Engineer: The target is a bacterial DUF985 domain-containing protein.

Target sequence: MSKFESSTVSRPVPEAAQRIIRELDLVPHPEEGGFFTESYRSAETLLREHLPSRYAGPRCMATAIYYLLTPDTFSALHRLESDEIFHLYAGGPVRMLQLDPGSGKAREVVLGMDLEKGERPQVVVPRGVWQGSCLDRSAEYALLGCTVAPGFEYADYEHGSRSELAERWPGHAELIHRLTT

Starting binder: GGEVEATSELLIEPSPVGDYVNARIPLTEEVAQFRKARVELFDAAGRKVADARAQVAPRDRDDPDYLLLGVMFYEPVSLAAQTYTLLFRFEPQ

A model of the two together, with the target as the first chain:
């Protein structure tokens, strides 16, 4: 017997965000948070033997999504086996946390249009780096494009454990708690 | 047509009901290739009460073998406490 979970929006979604959800046919992202649609999946495929050994099977050349954050949602900390490129299309700013297991370093980045404040509309998250995001308190929404290359598959996605990540990066524990469930 | 279909049950309990739900269906070879579906929601009497869209969403790679789907109703729904059925019609990609 299948199980279901019902979810409700805990705060009103801004009208502009509601229009985006309707016009782009966005759906909720159940475990990560926010709203998304896959807008592109390459028809070209790389065989496993032509990919780095970390991939469990073939991957298409690239995938892309539209991704929407609202005040009541966040992108839960997770990591991918492929690099991910973020583009801010509208709204923001978005506060992003990157936690690098290889170097042990943490990095906070702002997706936004104010270049003089150090905000950037394009941000790369390297493969294997934990990433999580939320709106800046001033923002009503943010519409992002996210491209993954090689293309996304389930086997590439890992959710972050709050306790494990906070233990390893204790100087960021508060933000890690905000970006985990 | 030639659509691949699946169903799942949606139990509504005494709680607010909003614009979307999360759904899980078994991961089988039949459904594994699909990313998007159109959805119809039926009440316990078998009457269609809503239309929705769904997409397969990431889940932790160490979780049980299922497709996780985000389901967004085209119009907000107000549902009574009962078991509903979601009928998924997968779209070719």
């Amino acid at each position: 017997m299948s199980k279901f979970e019902s979810s409700t929006v805990s705060r009103p979604v801004p009208e502009a965000a509601q229009r985006i959800i309707r016009e782009l046919d966005l759906v909720p992202h159940p475990e990560e948070g926010g709203f998304f649609t896959e807008s592109y999946r390459s028809a070209e495929t790389l065989l496993r033997e032509h990919l780095p050994s970390r991939y469990a099977g073939p991957r298409c050349m690239a995938t892309a999504i539209y991704y929407l954050l609202t005040p009541d949602t966040f992108s839960a900390l997770h990591r991918l086996e492929s690099d991910e490129i973020f583009h801010l299309y509208a709204g923001g700013p978005v506060r992003m946390l990157q936690l690098d297991p290889g170097s042990g370093k943490a990095r906070e980045v702002v997706l936004g249009m104010d270049l003089e404040k150090g905000e950037r509309p394009q941000v790369v998250v390297p493969r294997g780096v934990w990433q999580g995001s939320c709106l800046d308190r001033s923002a009503e929404y943010a519409l992002l494009g996210c491209t993954v290359a090689p293309g996304f598959e389930y086997a590439d996605y890992e959710h972050g454990s709050r306790s494990e990540l906070a233990e390893r990066w204790p100087g960021h524990a508060e933000l890690i708690h905000r970006l985990t469930t | 047509g030639g659509e691949v279909e699946a169903t799942s049950e949606l139990l509504i309990e005494p709680s607010p009901v909003g614009d979307y739900v999360n759904a899980r269906i078994p991961l089988t070879e039949e459904v594994a290739q699909f990313r998007k579906a159109r959805v119809e929601l039926f009440d316990a009497a078998g009457r269609k009460v809503a239309d929705a869209r769904a997409q397969v969403a990431p889940r932790d790679r160490d979780d049980p073998d299922y497709l996780l789907l985000g389901v967004m109703f085209y119009e907000p729904v107000s549902l009574a406490a009962q078991t509903y059925t979601l009928l998924f019609r997968f779209e070719p990609q």

Analyst: All structures and binding effects here are computed estimates, untested by experiment.

Engineer: Take the starting binder as the parent and mutate valine 17 to alanine, arginine 24 to tryptophan and glutamine 55 to isoleucine. Val17 and Arg24 make little or no contact, while Gln55 lies against the target's Val27 and hydrogen-bonds to Thr37 and the Glu38 backbone. Predicted recognition would suffer. True?

Analyst: True, it is predicted to suffer greatly, so the parent stays. No reliable binding pose emerges. Isoleucine cannot form those hydrogen bonds, a plausible cause, though the other mutations may contribute.

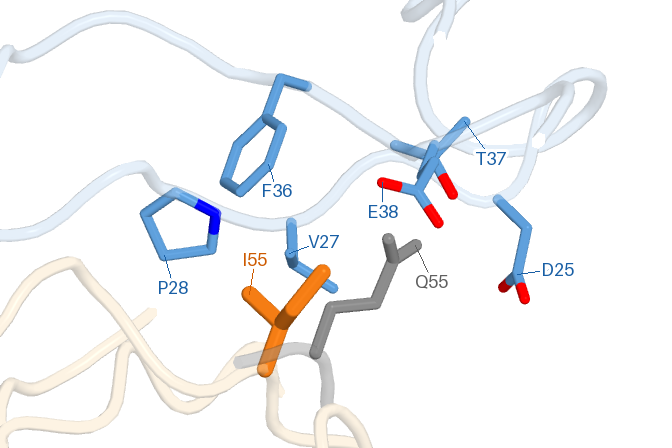
Glutamine 55 to isoleucine, with the old side chain gray, the new one orange, and target residues including Val27, Thr37 and Glu38 blue. Only one of the repeated predictions is pictured each time, with dashes for its possible hydrogen bonds; the description keeps to bonds found in a majority of the models.

Engineer: Binder Arg53 forms a salt bridge with the target's Asp25 and hydrogen-bonds to the backbone of Ile21, Asp25 and Leu26. Could arginine 53 to glutamine, with glutamine 55 to phenylalanine, give a tighter hold?

Analyst: No, the predicted hold is far looser, and both are dropped. The binder's placement becomes uncertain. Glutamine lacks arginine's charge and reach, and phenylalanine has no polar tip, so two neighboring anchors probably weaken together.

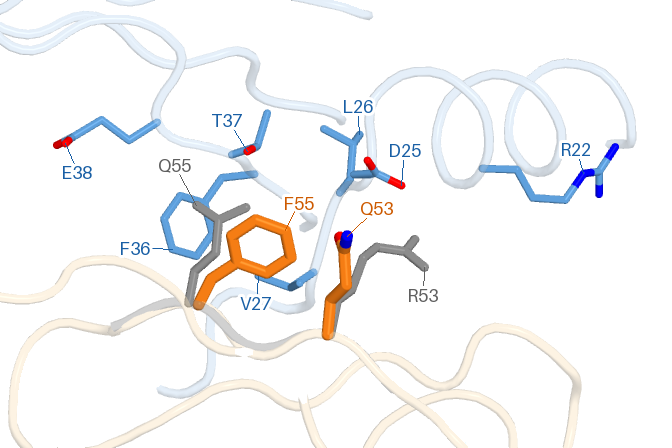
Arginine 53 to glutamine and glutamine 55 to phenylalanine, overlaid on the parent's pose near target Asp25, Val27 and Thr37.

Engineer: How does a variant with proline 16 to alanine, phenylalanine 34 to histidine and valine 39 to alanine compare with the parent? None of these residues touches the target consistently.

Analyst: It outperforms the parent in predicted affinity and replaces it. The new residues make no lasting contact either, but the binder shifts. Its Leu27 and Arg59 now meet target Tyr154, and its Lys36 rests against Glu38, while binder positions 56 to 58 lose some packing. The benefit seems indirect and cannot be assigned to one mutation.

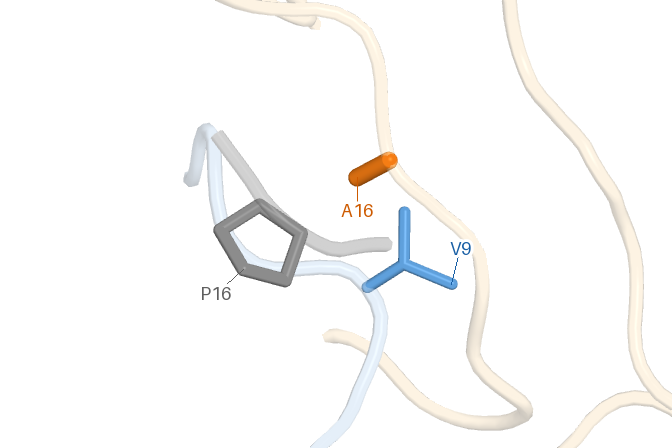
Proline 16 to alanine near target Val9, with the earlier binder overlaid on the new pose.

Engineer: Now aspartate 19 to proline, asparagine 22 to phenylalanine and glutamine 55 to glutamate. Asp19 has no regular partner, Asn22 touches target Pro30, and Gln55 retains its hydrogen bonds. This variant binds better: agree or disagree?

Analyst: Disagree; it is predicted to be about equal, and the parent stays. The pose shifts, and Phe22 touches target Pro28 as well as Pro30. Glu55 keeps the hydrogen bonds to target Thr37 and Glu38, suggesting that a polar side chain of glutamine's shape can serve here.

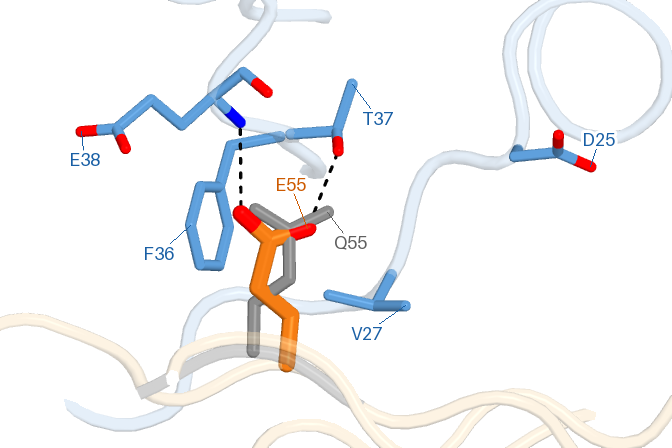
Glutamine 55 to glutamate beside target Val27, Phe36, Thr37 and Glu38.

Engineer: What is the net effect of aspartate 19 to alanine, arginine 53 to glutamine and glycine 70 to leucine? Arg53 grips the target around Asp25, and Gly70 just grazes its Val27, Pro28 and Pro30.

Analyst: A large predicted loss in binding, so none is kept. There is no dependable pose to inspect. Leucine may crowd a spot where glycine lets the target approach closely, and losing arginine's bonds could add to the damage.

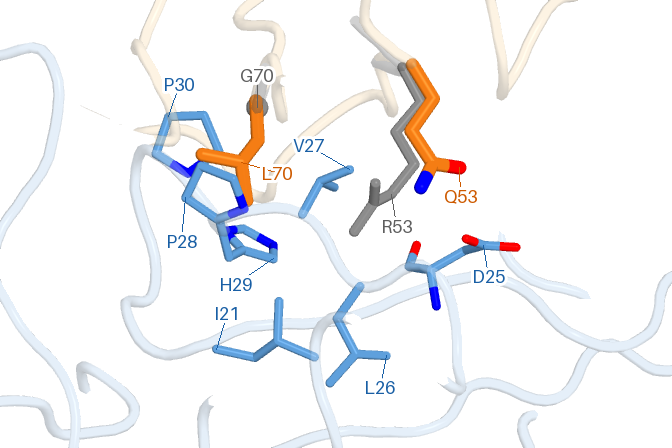
Arginine 53 to glutamine and glycine 70 to leucine, overlaid on the parent's pose near target Asp25, Val27, Pro28 and Pro30.

Engineer: Consider tyrosine 20 to valine, arginine 24 to tryptophan and lysine 36 to tyrosine. Tyr20 sits against target Pro28 and Phe35, Arg24 has no stable partner, and Lys36 touches target Glu38 and bonds to its backbone. Recognition would be impaired. True?

Analyst: True, modelled recognition is far poorer, and the parent stays. In a shifted pose, Trp24 reaches target Lys3 and Glu5, and Tyr36 keeps the backbone bond, but Val20 loses target Phe35. Valine may be too short to replace the aromatic ring, though its effect is not isolated.

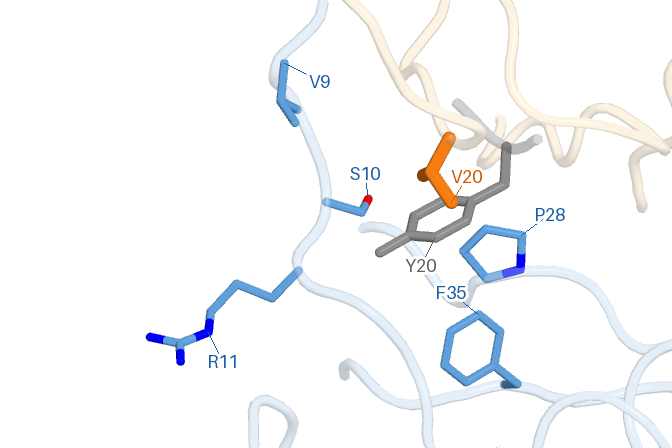
Tyrosine 20 to valine near target Val9, Ser10, Pro28 and Phe35.

Engineer: Could lysine 36 to tyrosine, at that Glu38 contact, tighten the hold when paired with leucine 79 to methionine? Leu79 has no persistent target contact.

Analyst: No, a looser hold is predicted, and neither carries forward. Met79 reaches target Phe4, but Tyr36 only brushes Thr37. Both Tyr36 variants lose that residue's packing against target Glu38, so flexible, positive lysine probably suits this acidic neighbor better.

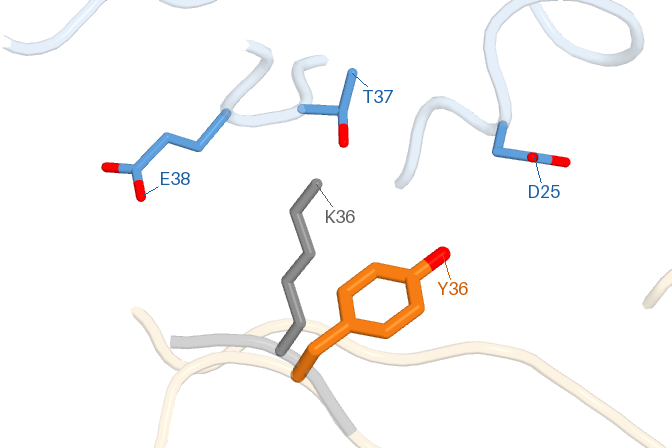
Lysine 36 to tyrosine near target Asp25, Thr37 and Glu38.

Engineer: How does aspartate 19 to leucine with arginine 59 to phenylalanine compare with the parent? Asp19 lacks a steady partner, while Arg59 leans on target Tyr154.

Analyst: It falls far short in predicted affinity and is discarded. No trustworthy pose results, so contacts cannot explain the loss. Both mutations replace a charge with a hydrophobic group, and either could be responsible.

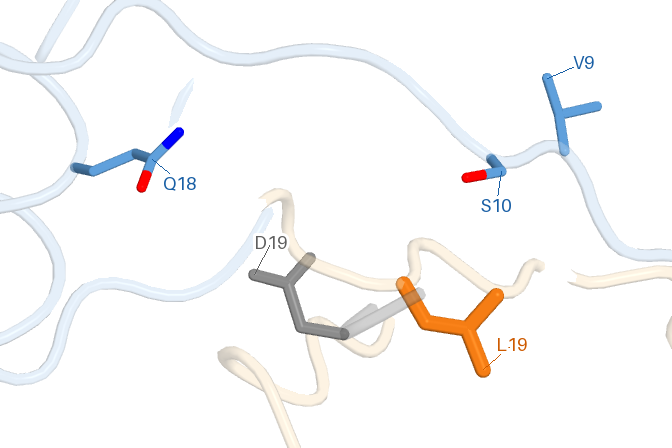
Aspartate 19 to leucine near target Val9, Ser10 and Gln18.

Engineer: Take glycine 18 to leucine, isoleucine 25 to valine and glutamate 91 to arginine, all at positions without regular target contact. The claim is that this binds better. Agree?

Analyst: Disagree; computed binding is about equal, so the parent remains. Leu18 meets target Thr8 and Ser10, Val25 skims Phe4, and Arg91 finds no partner. The pose shifts, with gains and losses elsewhere that may cancel.

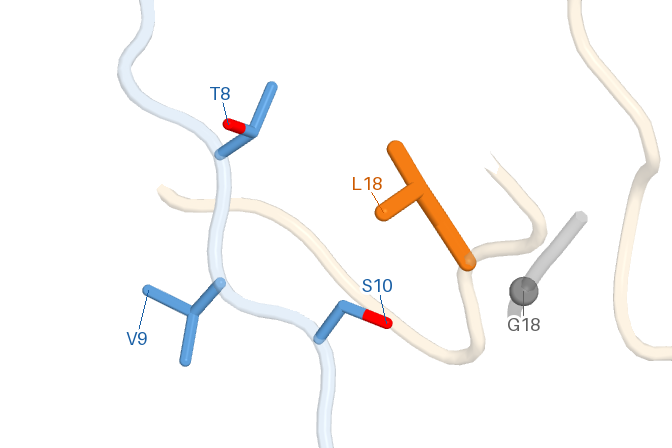
Glycine 18 to leucine beside target Thr8, Val9 and Ser10.

Engineer: What is the net effect of glutamine 55 to methionine and methionine 72 to glutamine? Gln55 bonds to target Thr37 and Glu38, while Met72 nestles against target Val27, Pro28 and Phe35.

Analyst: A large net loss is predicted, and the swap is dropped. Met55 still touches the target but makes no hydrogen bonds. Gln72 contacts target Ile21 and Val27, losing Pro28 and Phe35. The likely reading is that position 55 needs polarity and position 72 a hydrophobic group.

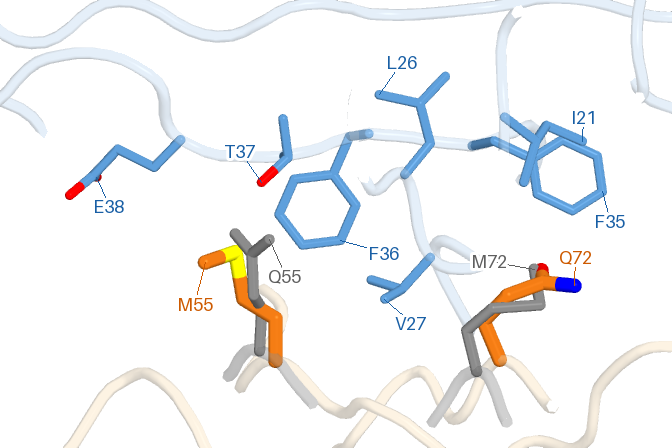
Glutamine 55 to methionine and methionine 72 to glutamine among target Ile21, Val27, Phe35, Thr37 and Glu38.

Engineer: Binder Ala16 makes no consistent contact, and Ala57 touches target Pro30. Mutating alanine 16 to leucine and alanine 57 to isoleucine would impair recognition. True?

Analyst: True, severe impairment is predicted, and the parent stays. Leu16 reaches target Thr8 and Ile57 adds His29 and Phe36, yet the binder loses packing against target Glu38 and Arg41. A branched side chain may be too bulky at 57, though Leu16 could share the blame.

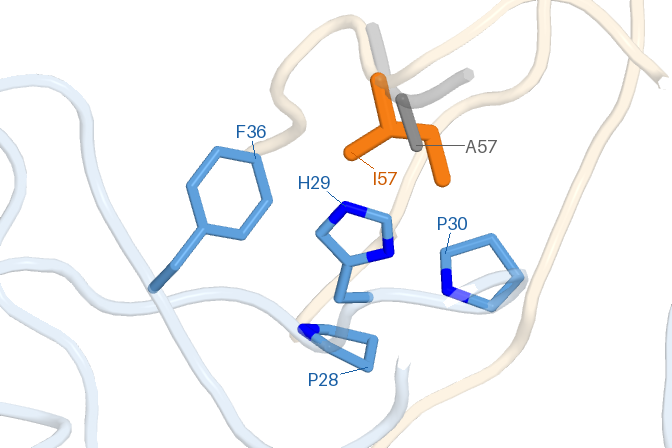
Alanine 57 to isoleucine beside target Pro28, His29, Pro30 and Phe36.

Engineer: Could lysine 36 to leucine, arginine 59 to valine and leucine 68 to lysine strengthen the hold? Lys36 meets target Glu38, Arg59 meets target Tyr154, and Leu68 covers target Pro30 and Glu31.

Analyst: No, the expected hold is much weaker, so none is retained. The complex has no well-defined arrangement. Leucine's side chain cannot hydrogen-bond as Lys36 can, and a charge may sit poorly against target Pro30, even with Glu31 nearby.

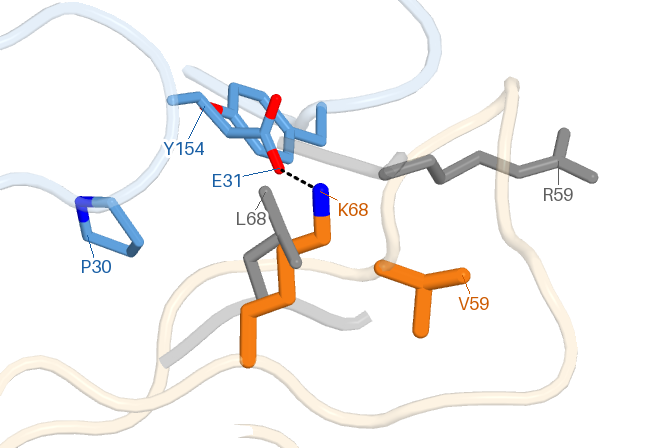
Leucine 68 to lysine and arginine 59 to valine near target Pro30, Glu31 and Tyr154.

Engineer: How does aspartate 62 to glutamate with leucine 68 to tyrosine measure up? Asp62 is a loop residue without a steady partner, and Leu68 lies over target Pro30 and Glu31.

Analyst: Its predicted affinity falls short of the parent's, and it is set aside. Glu62 gains no contact, while Tyr68 loses target Pro30 and scarcely reaches Glu31. Leucine probably fits the proline ring better.

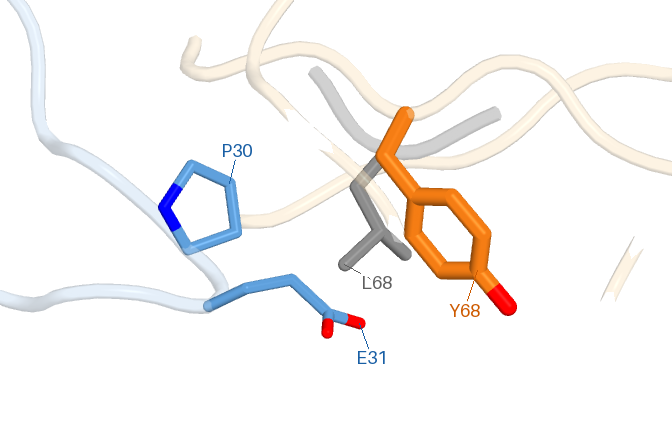
Leucine 68 to tyrosine beside target Pro30 and Glu31.

Engineer: Pair aspartate 19 to isoleucine with glycine 70 to leucine. Only Gly70 touches the target, lightly, around Pro28. This variant binds better: agree or disagree?

Analyst: Disagree; it is predicted to bind far worse, and the parent stays. Neither Leu70 variant yields a credible pose, which fits crowding, although both also mutate Asp19.

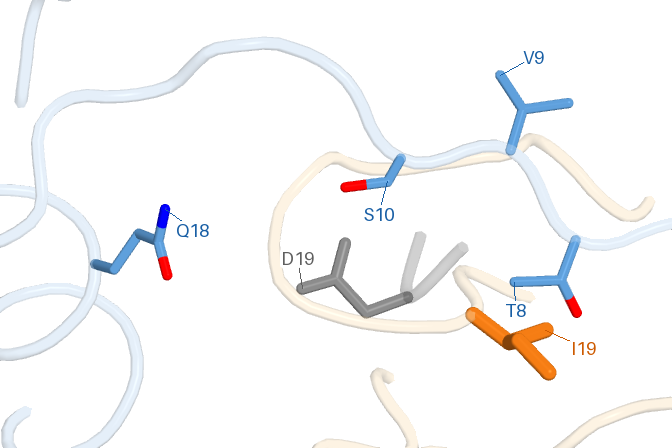
Aspartate 19 to isoleucine near target Thr8, Val9, Ser10 and Gln18.

Engineer: What is the net effect of proline 58 to valine and arginine 59 to glutamine? Pro58 rests against target His29 and Tyr157, and Arg59 against target Tyr154.

Analyst: A net gain in predicted binding, making this the parent. Val58 keeps proline's partners and adds target Glu31. Gln59 stays on target Tyr154, which now hydrogen-bonds to binder Arg35 and the His34 backbone. Valine generally suits a strand better than proline, which may help, but the two mutations' effects cannot be separated.

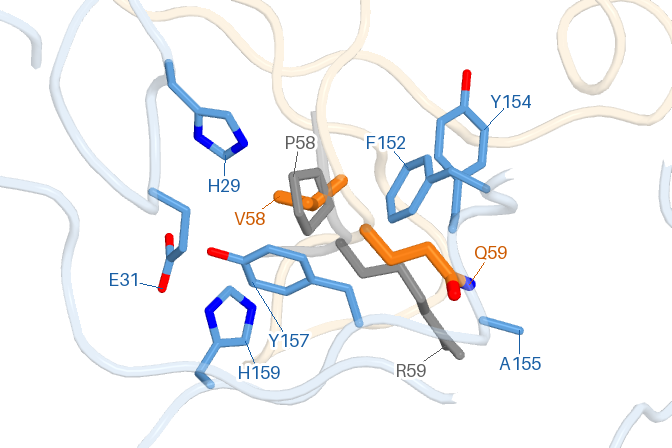
Proline 58 to valine and arginine 59 to glutamine near target His29, Glu31, Tyr154 and Tyr157.

Engineer: Which design is best overall?

Analyst: This one, carrying proline 16 to alanine, phenylalanine 34 to histidine, valine 39 to alanine, proline 58 to valine and arginine 59 to glutamine. It is predicted to bind far better than the start, with a confidently modelled interface.

Its sequence: GGEVEATSELLIEPSAVGDYVNARIPLTEEVAQHRKARAELFDAAGRKVADARAQVAVQDRDDPDYLLLGVMFYEPVSLAAQTYTLLFRFEPQ

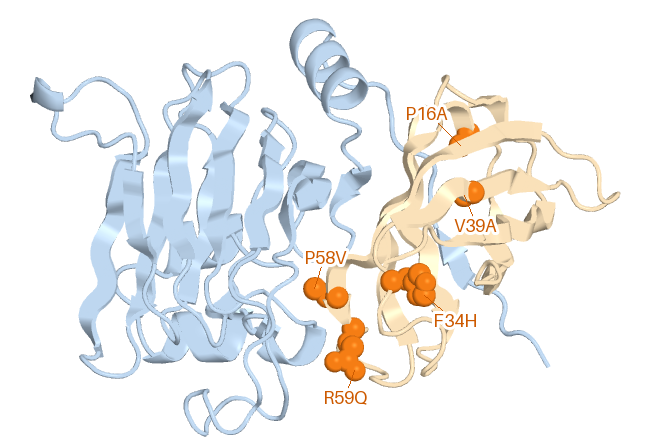
The final complex, with the target pale blue, the binder pale orange and the side chains that differ from the start as orange spheres.

Engineer: What does this target want from a binder?

Analyst: The predictions favor polar anchors beside closely fitted hydrophobic contacts. Binder Arg53 bonds to the target backbone around Asp25, Gln55 to Thr37 and Glu38, and Lys36 to Glu38. Glutamate appears tolerable at 55.

The target's stretch from Val27 to Glu31, together with Phe35, favors a binder with an aromatic ring at 20, methionine at 72, leucine at 68, valine at 58 and small residues at 57 and 70. Binder His34, Arg35, Val56, Gln59 and Leu67 gather around target Tyr154, while the backbone at binder 19 and 20 pairs with target Ser10.

The predictions argue against hydrophobic replacements at 36, 55 or 59, shortening Arg53 or Tyr20, bulk at 57 or 70, and polar replacements at 68 or 72. Because the mutations come in groups, each of these preferences remains an inference.